The target is a metal-sensitive transcriptional regulator from Trueperella pyogenes.

Target sequence: MTTARNYLQPPRTMDLATKLATRVESKPMTNEELRAEQRKALNRLKRARGQLNAVIDNFENGGQCVDVIHQLAAVTSALNKAGYTIVAAAMKNCVLSENPTTSPEELEKAFSSLA

Starting antibody Fv, numbered sequentially along each chain: VH: QVQLQESGPGLVAPSQSLSITCTVSGFSSIFDSDNWVRQPPGKGLEWLGMISSYGNTNYNSALKSRLSISKDNSKSQVFLKMNSLHTDDTARYYCARWDGDEKPYWGQGTTVTVSS VL: DIVLTQSPASLSASVGETVTITCRASGNIIDFLAWYQQKQGKSPQLLVYYGDILADGVPSRFSGSGSGTQYSLKINSLQPDDFGSYYCQHIHKPRTFGGGTKLEIK

Here is the predicted structure of the unmutated complex.
Amino acid sequence: MTTARNYLQPPRTMDLATKLATRVESKPMTNEELRAEQRKALNRLKRARGQLNAVIDNFENGGQCVDVIHQLAAVTSALNKAGYTIVAAAMKNCVLSENPTTSPEELEKAFSSLA
Amino acid sequence: QVQLQESGPGLVAPSQSLSITCTVSGFSSIFDSDNWVRQPPGKGLEWLGMISSYGNTNYNSALKSRLSISKDNSKSQVFLKMNSLHTDDTARYYCARWDGDEKPYWGQGTTVTVSS
Amino acid sequence: DIVLTQSPASLSASVGETVTITCRASGNIIDFLAWYQQKQGKSPQLLVYYGDILADGVPSRFSGSGSGTQYSLKINSLQPDDFGSYYCQHIHKPRTFGGGTKLEIK
């Protein structure tokens, strides 16, 4: 198996939030910056959807189980990367927004469900 | 850097078979597909078929009865065979790799003329 | 098989104009669509994939849009280098191309 277990132990939400606050604490996140982070996550999801479609096609056409599982593992990794991008954007908004709608604790709980 | 190079016969007589080899170098992933595309002079692009990293093939249904795509992973080569050539098969033939993000890497193409 | 109907087949425009090229799929292709530019004598070059993702190095005056069965490529503020042929492609099986659009200088 790959090093996927390194990505199954998400960083602590407060440590990530602290790092983001340290680097950008002097300025609030603009709407354009937030939209750019959301667009990045959306693009990762679209690419993962395409890869999953390829897995389904291989499975439907009688692909060897080992190969199908190998492809599925790669898709799982791509979905986790998309999830980390979503959480990173939400954490920046939580820490840097004047009116956060989600607490760091709620985000940490949601992030743990990706693992 | 993914690089592709086609090698083909140039001139072929009608009713004969076409064989083109594509040599592929560079990085690969399990989602890569190696594709054949042709373009007749002054006309549009026509997808011929593909072979996946695991050897699964898919063909343009209009040409399927005449096409065969295979590969030799040990030589990093992909092969196109087309039987029963017609003069309408005169075209520039490309091999191309689509990666897991559906980004293409194109060869330079090789011209095949089908003529008596 | 999915059929892509690309329009217009040819288009004349001046430098500085904005043009839109359309691609209609015979069935829902759920953003599995790419746009290519091809200069005479050269291999096609990716502009947009998955409907609206701009490829690396492509100027922002190019943009893709659409969903389902209807997709468009928009080129703002045409430059001399933008004249050539444009193709849409279904980026799943089969990898069907549209018929192409020749964009010519007016």

All structures and binding effects here are computed, not measured.

## Round 1

What follows from replacing light-chain Tyr49 with Phe, Tyr50 with Trp and Lys93 with Gly?

Prediction: The variant is a poorer predicted binder than its parent, the starting design, and has no reliable pose. In the parent, Tyr49 grazes target Arg47, Tyr50 lies against Arg47 and Gly50, and Lys93 forms a salt bridge with Asp57. Glycine cannot keep that bridge, but no single replacement can be blamed.

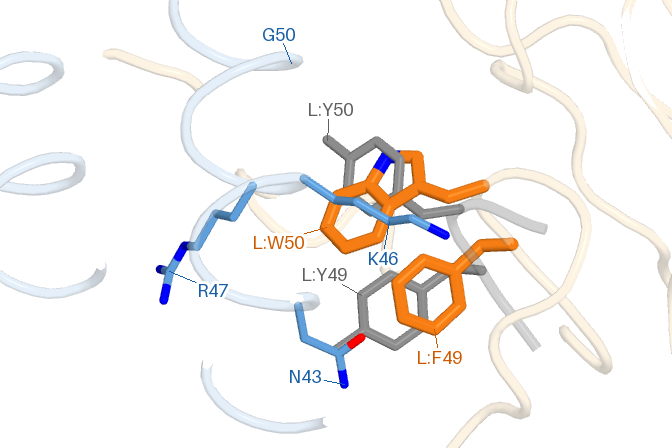
Light-chain Tyr49 to Phe and Tyr50 to Trp near target Arg47 and Gly50, with old side chains gray, new ones orange and target residues blue. Here and below, any dashes link polar atoms that lie close in one sampled model; only those that persist from model to model count as bonds in the text.

## Round 2

How does heavy-chain Thr57 to Ile fare?

Prediction: It is predicted to destabilize the complex, leaving the pose uncertain. This CDR-H2 threonine has no steady target contact, so the contacts offer no explanation.

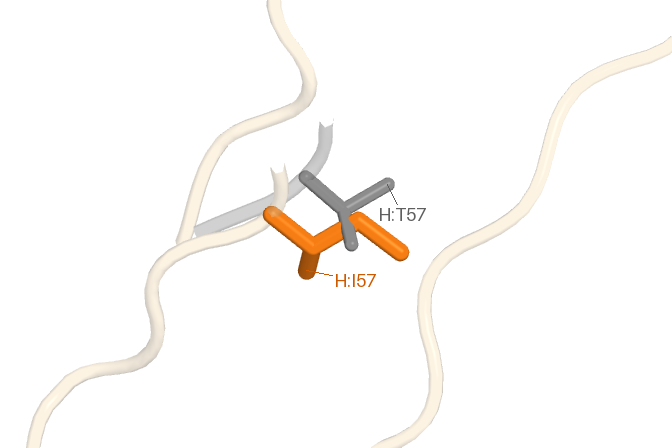
Heavy-chain Thr57 to Ile, with no target residue close enough to draw.

## Round 3

What happens with heavy-chain Asn56 to Val and Asn58 to Phe, plus light-chain Pro94 to Ile?

Prediction: This is a better predicted binder and becomes the parent. Position 56 trades a hydrogen bond with target Asn58 for packing against Asn61, and Phe58 makes a new contact with target Asp57. Light-chain position 94 has no steady contact before or after.

Elsewhere in the light chain, Tyr49 gains a hydrogen bond to target Arg47 and Lys93 a salt bridge to Glu60, while Phe32 and Tyr50 leave Gly50 and His92 loses its hydrogen bond to Asp57. Added nonpolar packing may help, though the replacements are not tested separately.

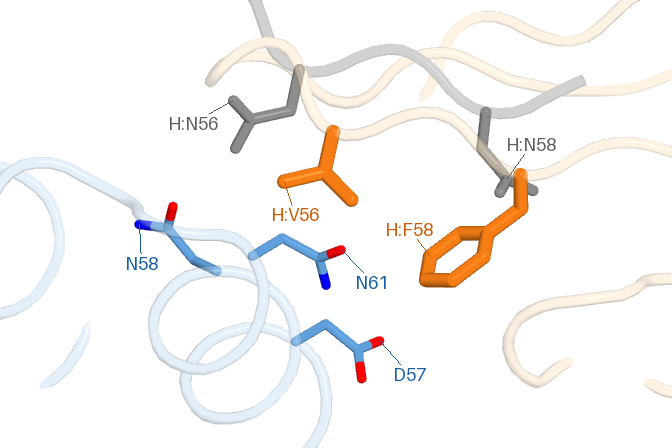
Heavy-chain Asn56 to Val and Asn58 to Phe beside target Asp57, Asn58 and Asn61.

## Round 4

What is the effect of heavy-chain Tyr54 to Phe?

Prediction: A poorer predicted binder results, with no dependable pose. Tyr54 in CDR-H2 rests against target Asn58 and Gln71. Only the hydroxyl is removed, suggesting that it suits these polar neighbors.

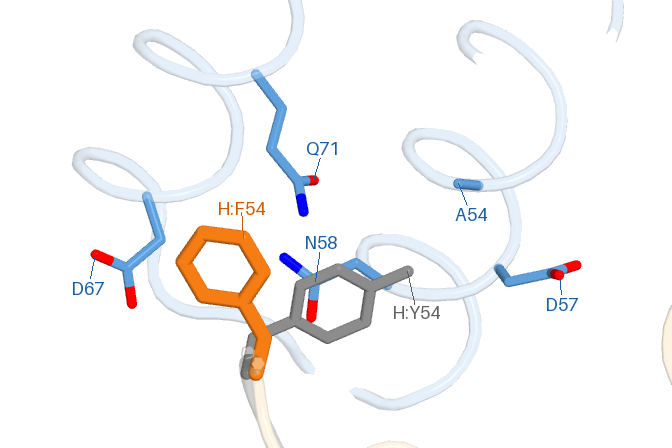
Heavy-chain Tyr54 to Phe near target Asn58, Asp67 and Gln71.

## Round 5

What does heavy-chain Ile30 to Leu do?

Prediction: It is predicted to destabilize the complex greatly, and no convincing pose emerges. Ile30 in CDR-H1 packs against target His70 and Gln71, and its backbone hydrogen-bonds to Gln71. Leucine is the same size but branches differently, so shape probably matters.

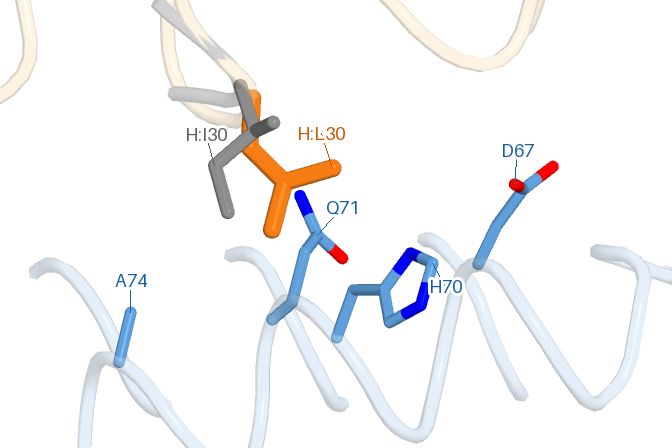
Heavy-chain Ile30 to Leu, overlaid on the parent's pose near target His70 and Gln71.

## Round 6

How does light-chain Ile53 to Tyr compare with the parent?

Prediction: It is a much poorer predicted binder, with an unresolved pose. Ile53 in CDR-L2 sits against target Asn43 and Lys46, where an aromatic ring may be too bulky.

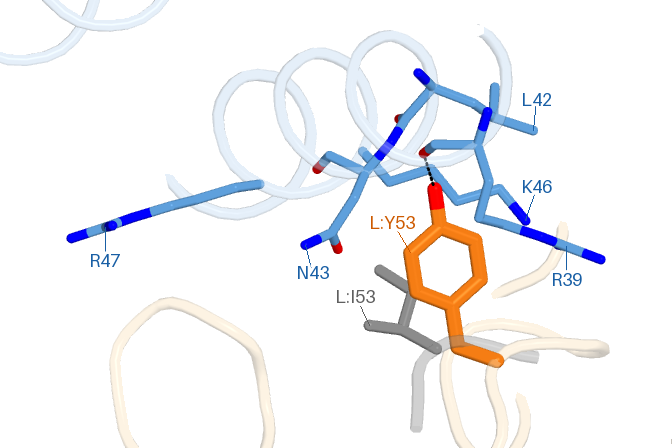
Light-chain Ile53 to Tyr near target Asn43 and Lys46.

## Round 7

What comes of light-chain Asp31 to Gln, Phe32 to Trp and Tyr49 to Thr?

Prediction: Together they are predicted to destabilize the complex, and the pose is unreliable. In the parent, Asp31 pairs with target Lys46 and Arg49, Phe32 packs against Arg49 and Asn53, and framework Tyr49 hydrogen-bonds to Arg47. Lost charge, added bulk or shorter reach could each contribute.

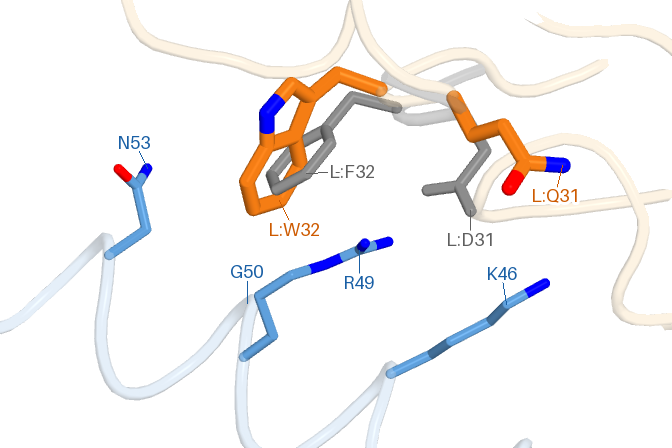
Light-chain Asp31 to Gln and Phe32 to Trp near target Lys46, Arg49 and Asn53.

## Round 8

What follows from light-chain Lys93 to Leu?

Prediction: The variant is a far poorer predicted binder and cannot be placed with confidence. Lys93 in CDR-L3 forms salt bridges with target Asp57 and Glu60. Leucine offers these acids no positive charge, a likely cause.

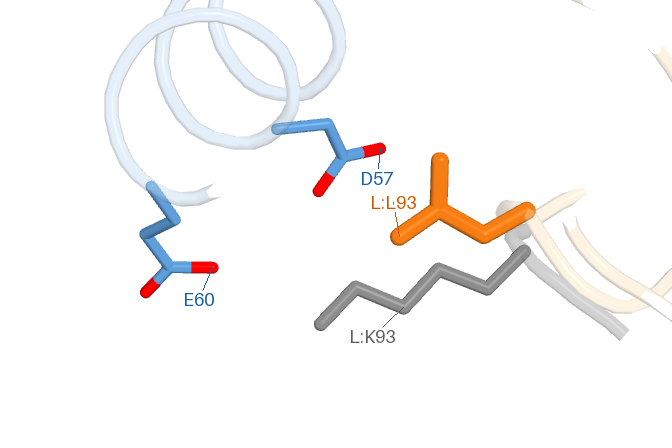
Light-chain Lys93 to Leu, overlaid on the parent's pose near target Asp57 and Glu60.

## Round 9

How does heavy-chain Tyr54 to Trp fare?

Prediction: It is predicted to destabilize the complex severely, with no reliable pose. Tryptophan lacks the hydroxyl, as phenylalanine does, and its larger rings may also crowd target Asn58 and Gln71.

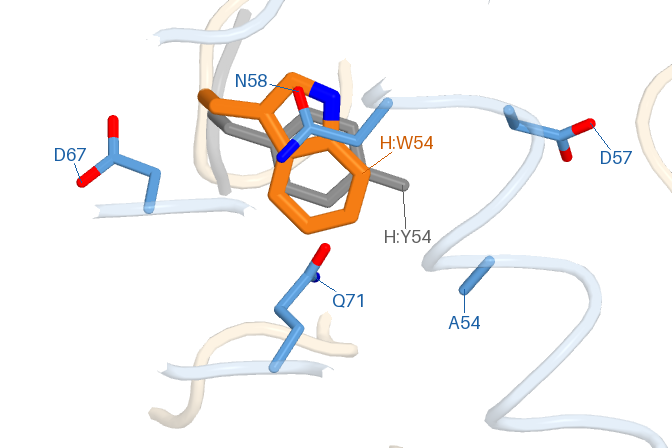
Heavy-chain Tyr54 to Trp, overlaid on the parent's pose near target Asn58 and Gln71.

## Round 10

What is the effect of heavy-chain Asp101 to Gly?

Prediction: The replacement is predicted to stabilize the complex and is carried forward. Asp101 in CDR-H3 forms a salt bridge with target Arg47, whereas glycine makes no steady contact. Heavy-chain Glu102 takes over the bridge, heavy-chain Val56 reaches target Asp57, and light-chain Phe32 regains target Gly50. Removing the side chain may let the loop settle more comfortably.

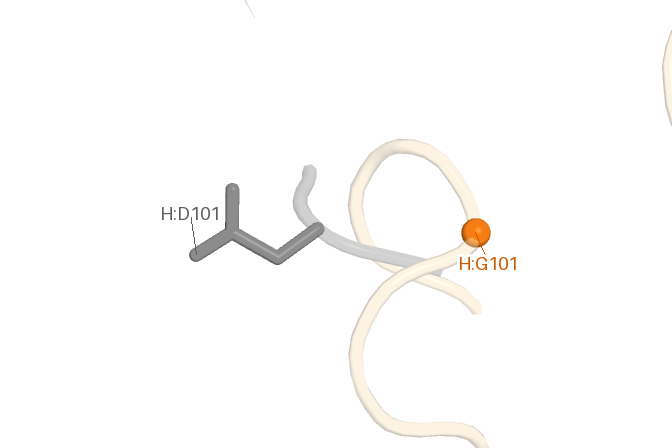
Heavy-chain Asp101 to Gly, with the parent overlaid on the variant's pose and no target residue close enough to draw.

## Round 11

What does light-chain Lys93 to Tyr do?

Prediction: It makes a much poorer predicted binder whose pose is uncertain. Tyrosine can donate a hydrogen bond but cannot form salt bridges with target Asp57 and Glu60, which again points to a need for charge.

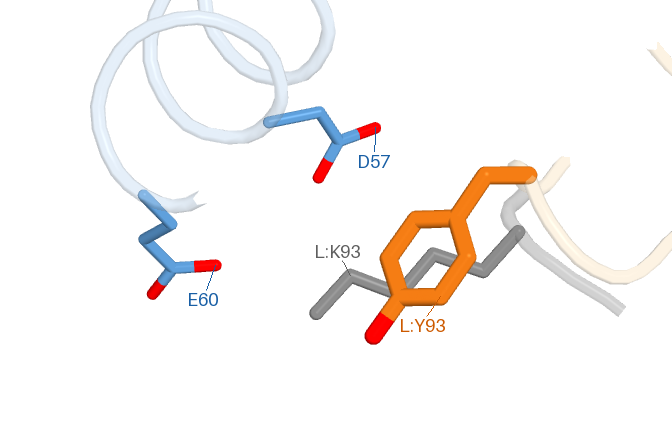
Light-chain Lys93 to Tyr, overlaid on the parent's pose near target Asp57 and Glu60.

## Round 12

What happens with heavy-chain Gly100 to Pro?

Prediction: A better predicted binder results and becomes the parent. Gly100 has no steady contact, but proline packs against target Gly50 and Gln51, and heavy-chain Asp99 gains a hydrogen bond to Gln51. The ring may stiffen CDR-H3 while covering helix surface that the target's glycine leaves open. The gain comes although heavy-chain Glu102 loses its bridge to target Arg47, heavy-chain Phe31 leaves Ala54 and light-chain Phe32 leaves Gly50.

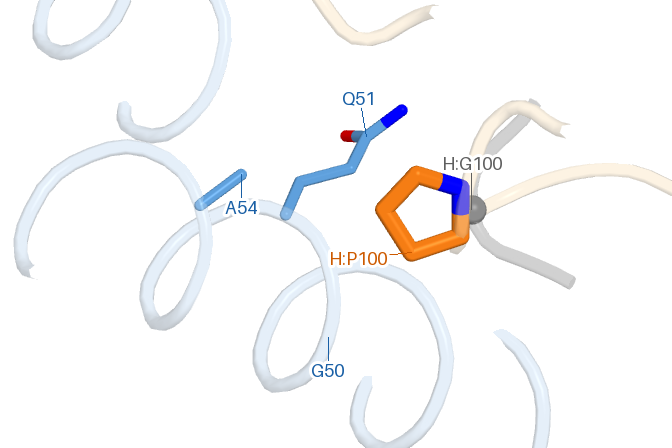
Heavy-chain Gly100 to Pro beside target Gly50, Gln51 and Ala54.

## Round 13

What comes of heavy-chain Tyr54 to Met with light-chain Asp31 to Pro and Tyr50 to Arg?

Prediction: The set is predicted to destabilize the complex greatly and yields no trustworthy pose. It removes Tyr54's ring from target Asn58, Asp67 and Gln71, and Asp31's charge from Lys46 and Arg49. It also puts a positive side chain where Tyr50 meets target Lys46 and Arg47. Any of these could hurt.

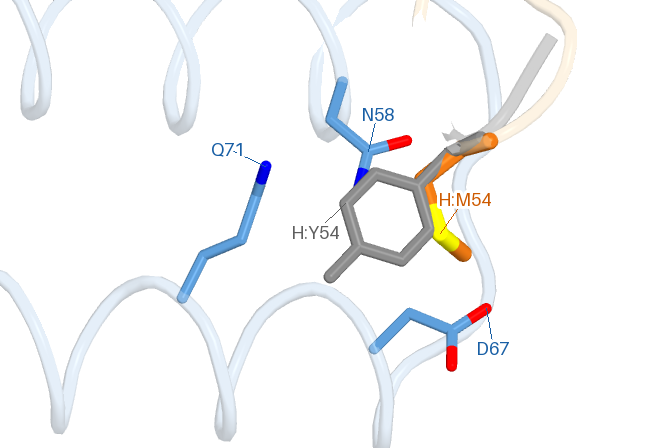
Heavy-chain Tyr54 to Met, overlaid on the parent's pose near target Asn58, Asp67 and Gln71.

## Round 14

How does light-chain Tyr50 to Asn fare?

Prediction: This is a far poorer predicted binder, without a dependable pose. The CDR-L2 tyrosine lies against the long side chains of target Lys46 and Arg47, a surface that asparagine is probably too small to cover.

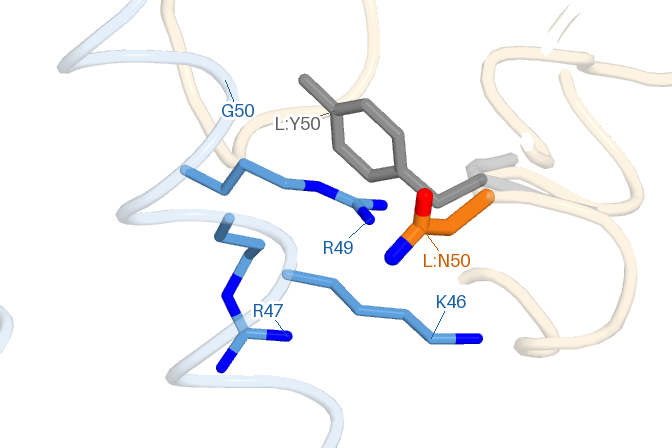
Light-chain Tyr50 to Asn, overlaid on the parent's pose near target Lys46 and Arg47.

## Round 15

What follows from heavy-chain Tyr54 to His with light-chain Ile30 to Leu and Asp52 to Gln?

Prediction: The combination is predicted to destabilize the complex strongly. His54 keeps target Asn58 but loses Asp67 and Gln71. Gln52 only brushes target Leu42, Asn43 and Lys46, giving up aspartate's salt bridges to Arg39 and Lys46, and heavy-chain Asp99 loses its bond to Gln51. These losses apparently outweigh Leu30's backbone hydrogen bond to target Arg49, which Ile30 only grazes.

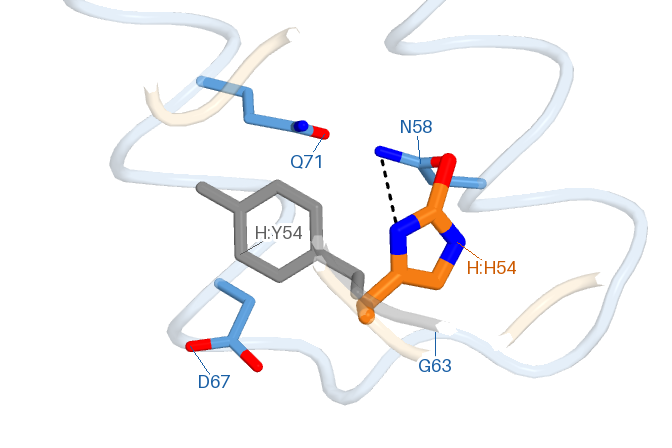
Heavy-chain Tyr54 to His near target Asn58, Asp67 and Gln71.

## Round 16

What is the effect of light-chain Phe32 to Asp?

Prediction: Predicted binding is about unchanged, and the parent stays. This CDR-L1 position exchanges packing against target Arg49 and Asn53 for a salt bridge with Arg49. Light-chain Ile30 and Tyr50 gain backbone hydrogen bonds to target Arg49 and Lys46, respectively. Heavy-chain Phe31 regains target Ala54, while heavy-chain Asp99 loses its bond to Gln51. The changes seem to cancel.

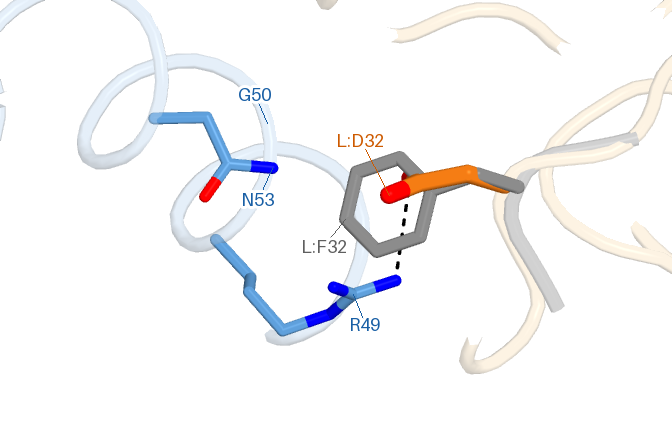
Light-chain Phe32 to Asp near target Arg49, Gly50 and Asn53.

## Round 17

What does heavy-chain Gly101 to Asp do in the current parent?

Prediction: It gives a much poorer predicted binder. Glycine only skims target Arg47 and Gln51, and aspartate restores the Arg47 salt bridge. However, the pose shifts, heavy-chain Pro100 leaves target Gly50 and Gln51, and Asp99 loses its hydrogen bond. As in round 10, the loop's fit seems to outweigh this charge pair.

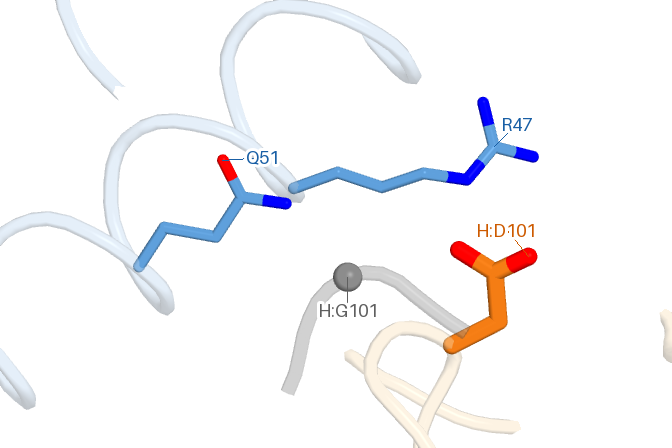
Heavy-chain Gly101 to Asp near target Arg47 and Gln51.

## Round 18

How does heavy-chain Thr57 to Ile fare in the current parent?

Prediction: It is predicted to leave the complex about as stable, and is not kept. Neither residue makes steady target contact. The contrast with round 2 suggests that its effect depends on the surrounding design.

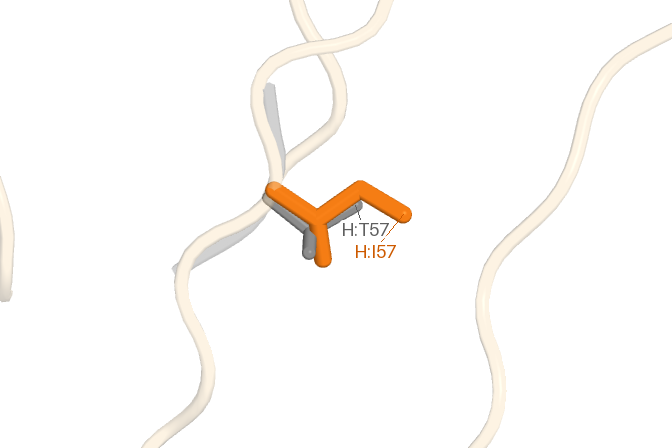
Heavy-chain Thr57 to Ile, with no target residue near enough to show.

## What the predictions favor

The best design, from round 12, carries heavy-chain Val56, Phe58, Pro100 and Gly101 and light-chain Ile94. It is a far better predicted binder than the start, though its modelled interface is only moderately confident.

Final sequence: VH: QVQLQESGPGLVAPSQSLSITCTVSGFSSIFDSDNWVRQPPGKGLEWLGMISSYGVTFYNSALKSRLSISKDNSKSQVFLKMNSLHTDDTARYYCARWDPGEKPYWGQGTTVTVSS VL: DIVLTQSPASLSASVGETVTITCRASGNIIDFLAWYQQKQGKSPQLLVYYGDILADGVPSRFSGSGSGTQYSLKINSLQPDDFGSYYCQHIHKIRTFGGGTKLEIK

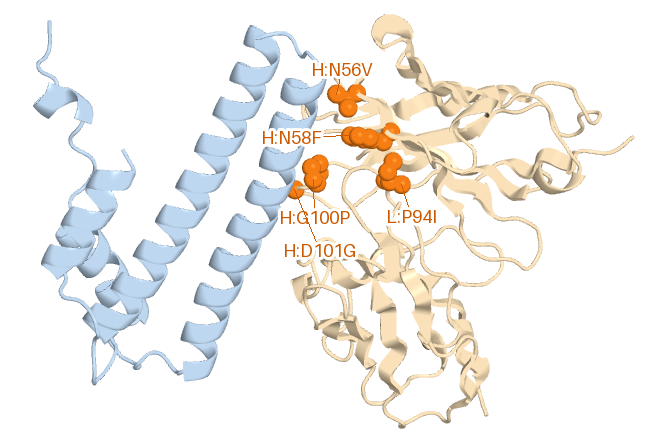
The final complex, with the target pale blue, the binder pale orange and side chains that differ from the start as orange spheres.

In the light chain, the predictions favor matching charges: acidic Asp31 and Asp52 facing target Arg39, Lys46 and Arg49, and positive Lys93 facing Asp57 and Glu60. Tyr50's ring and the compact Ile53 pack along the stretch from target Asn43 to Arg47. Position 32 accepts either phenylalanine or aspartate.

In the heavy chain, they favor Ile30 and Tyr54 around target Gln71, with Phe31, never varied, covering Gln51, Ala74 and Val75. CDR-H3 does best with proline at 100 against target Gly50 and Gln51, followed by glycine. Nonpolar Val56 and Phe58 appear useful, though they are supported only as part of a group.

The predictions argue against neutralizing light-chain Lys93, shrinking light-chain Tyr50, enlarging light-chain Ile53, or making even conservative replacements at heavy-chain Ile30 and Tyr54. They also disfavor aspartate at heavy-chain position 101, despite the salt bridge it forms.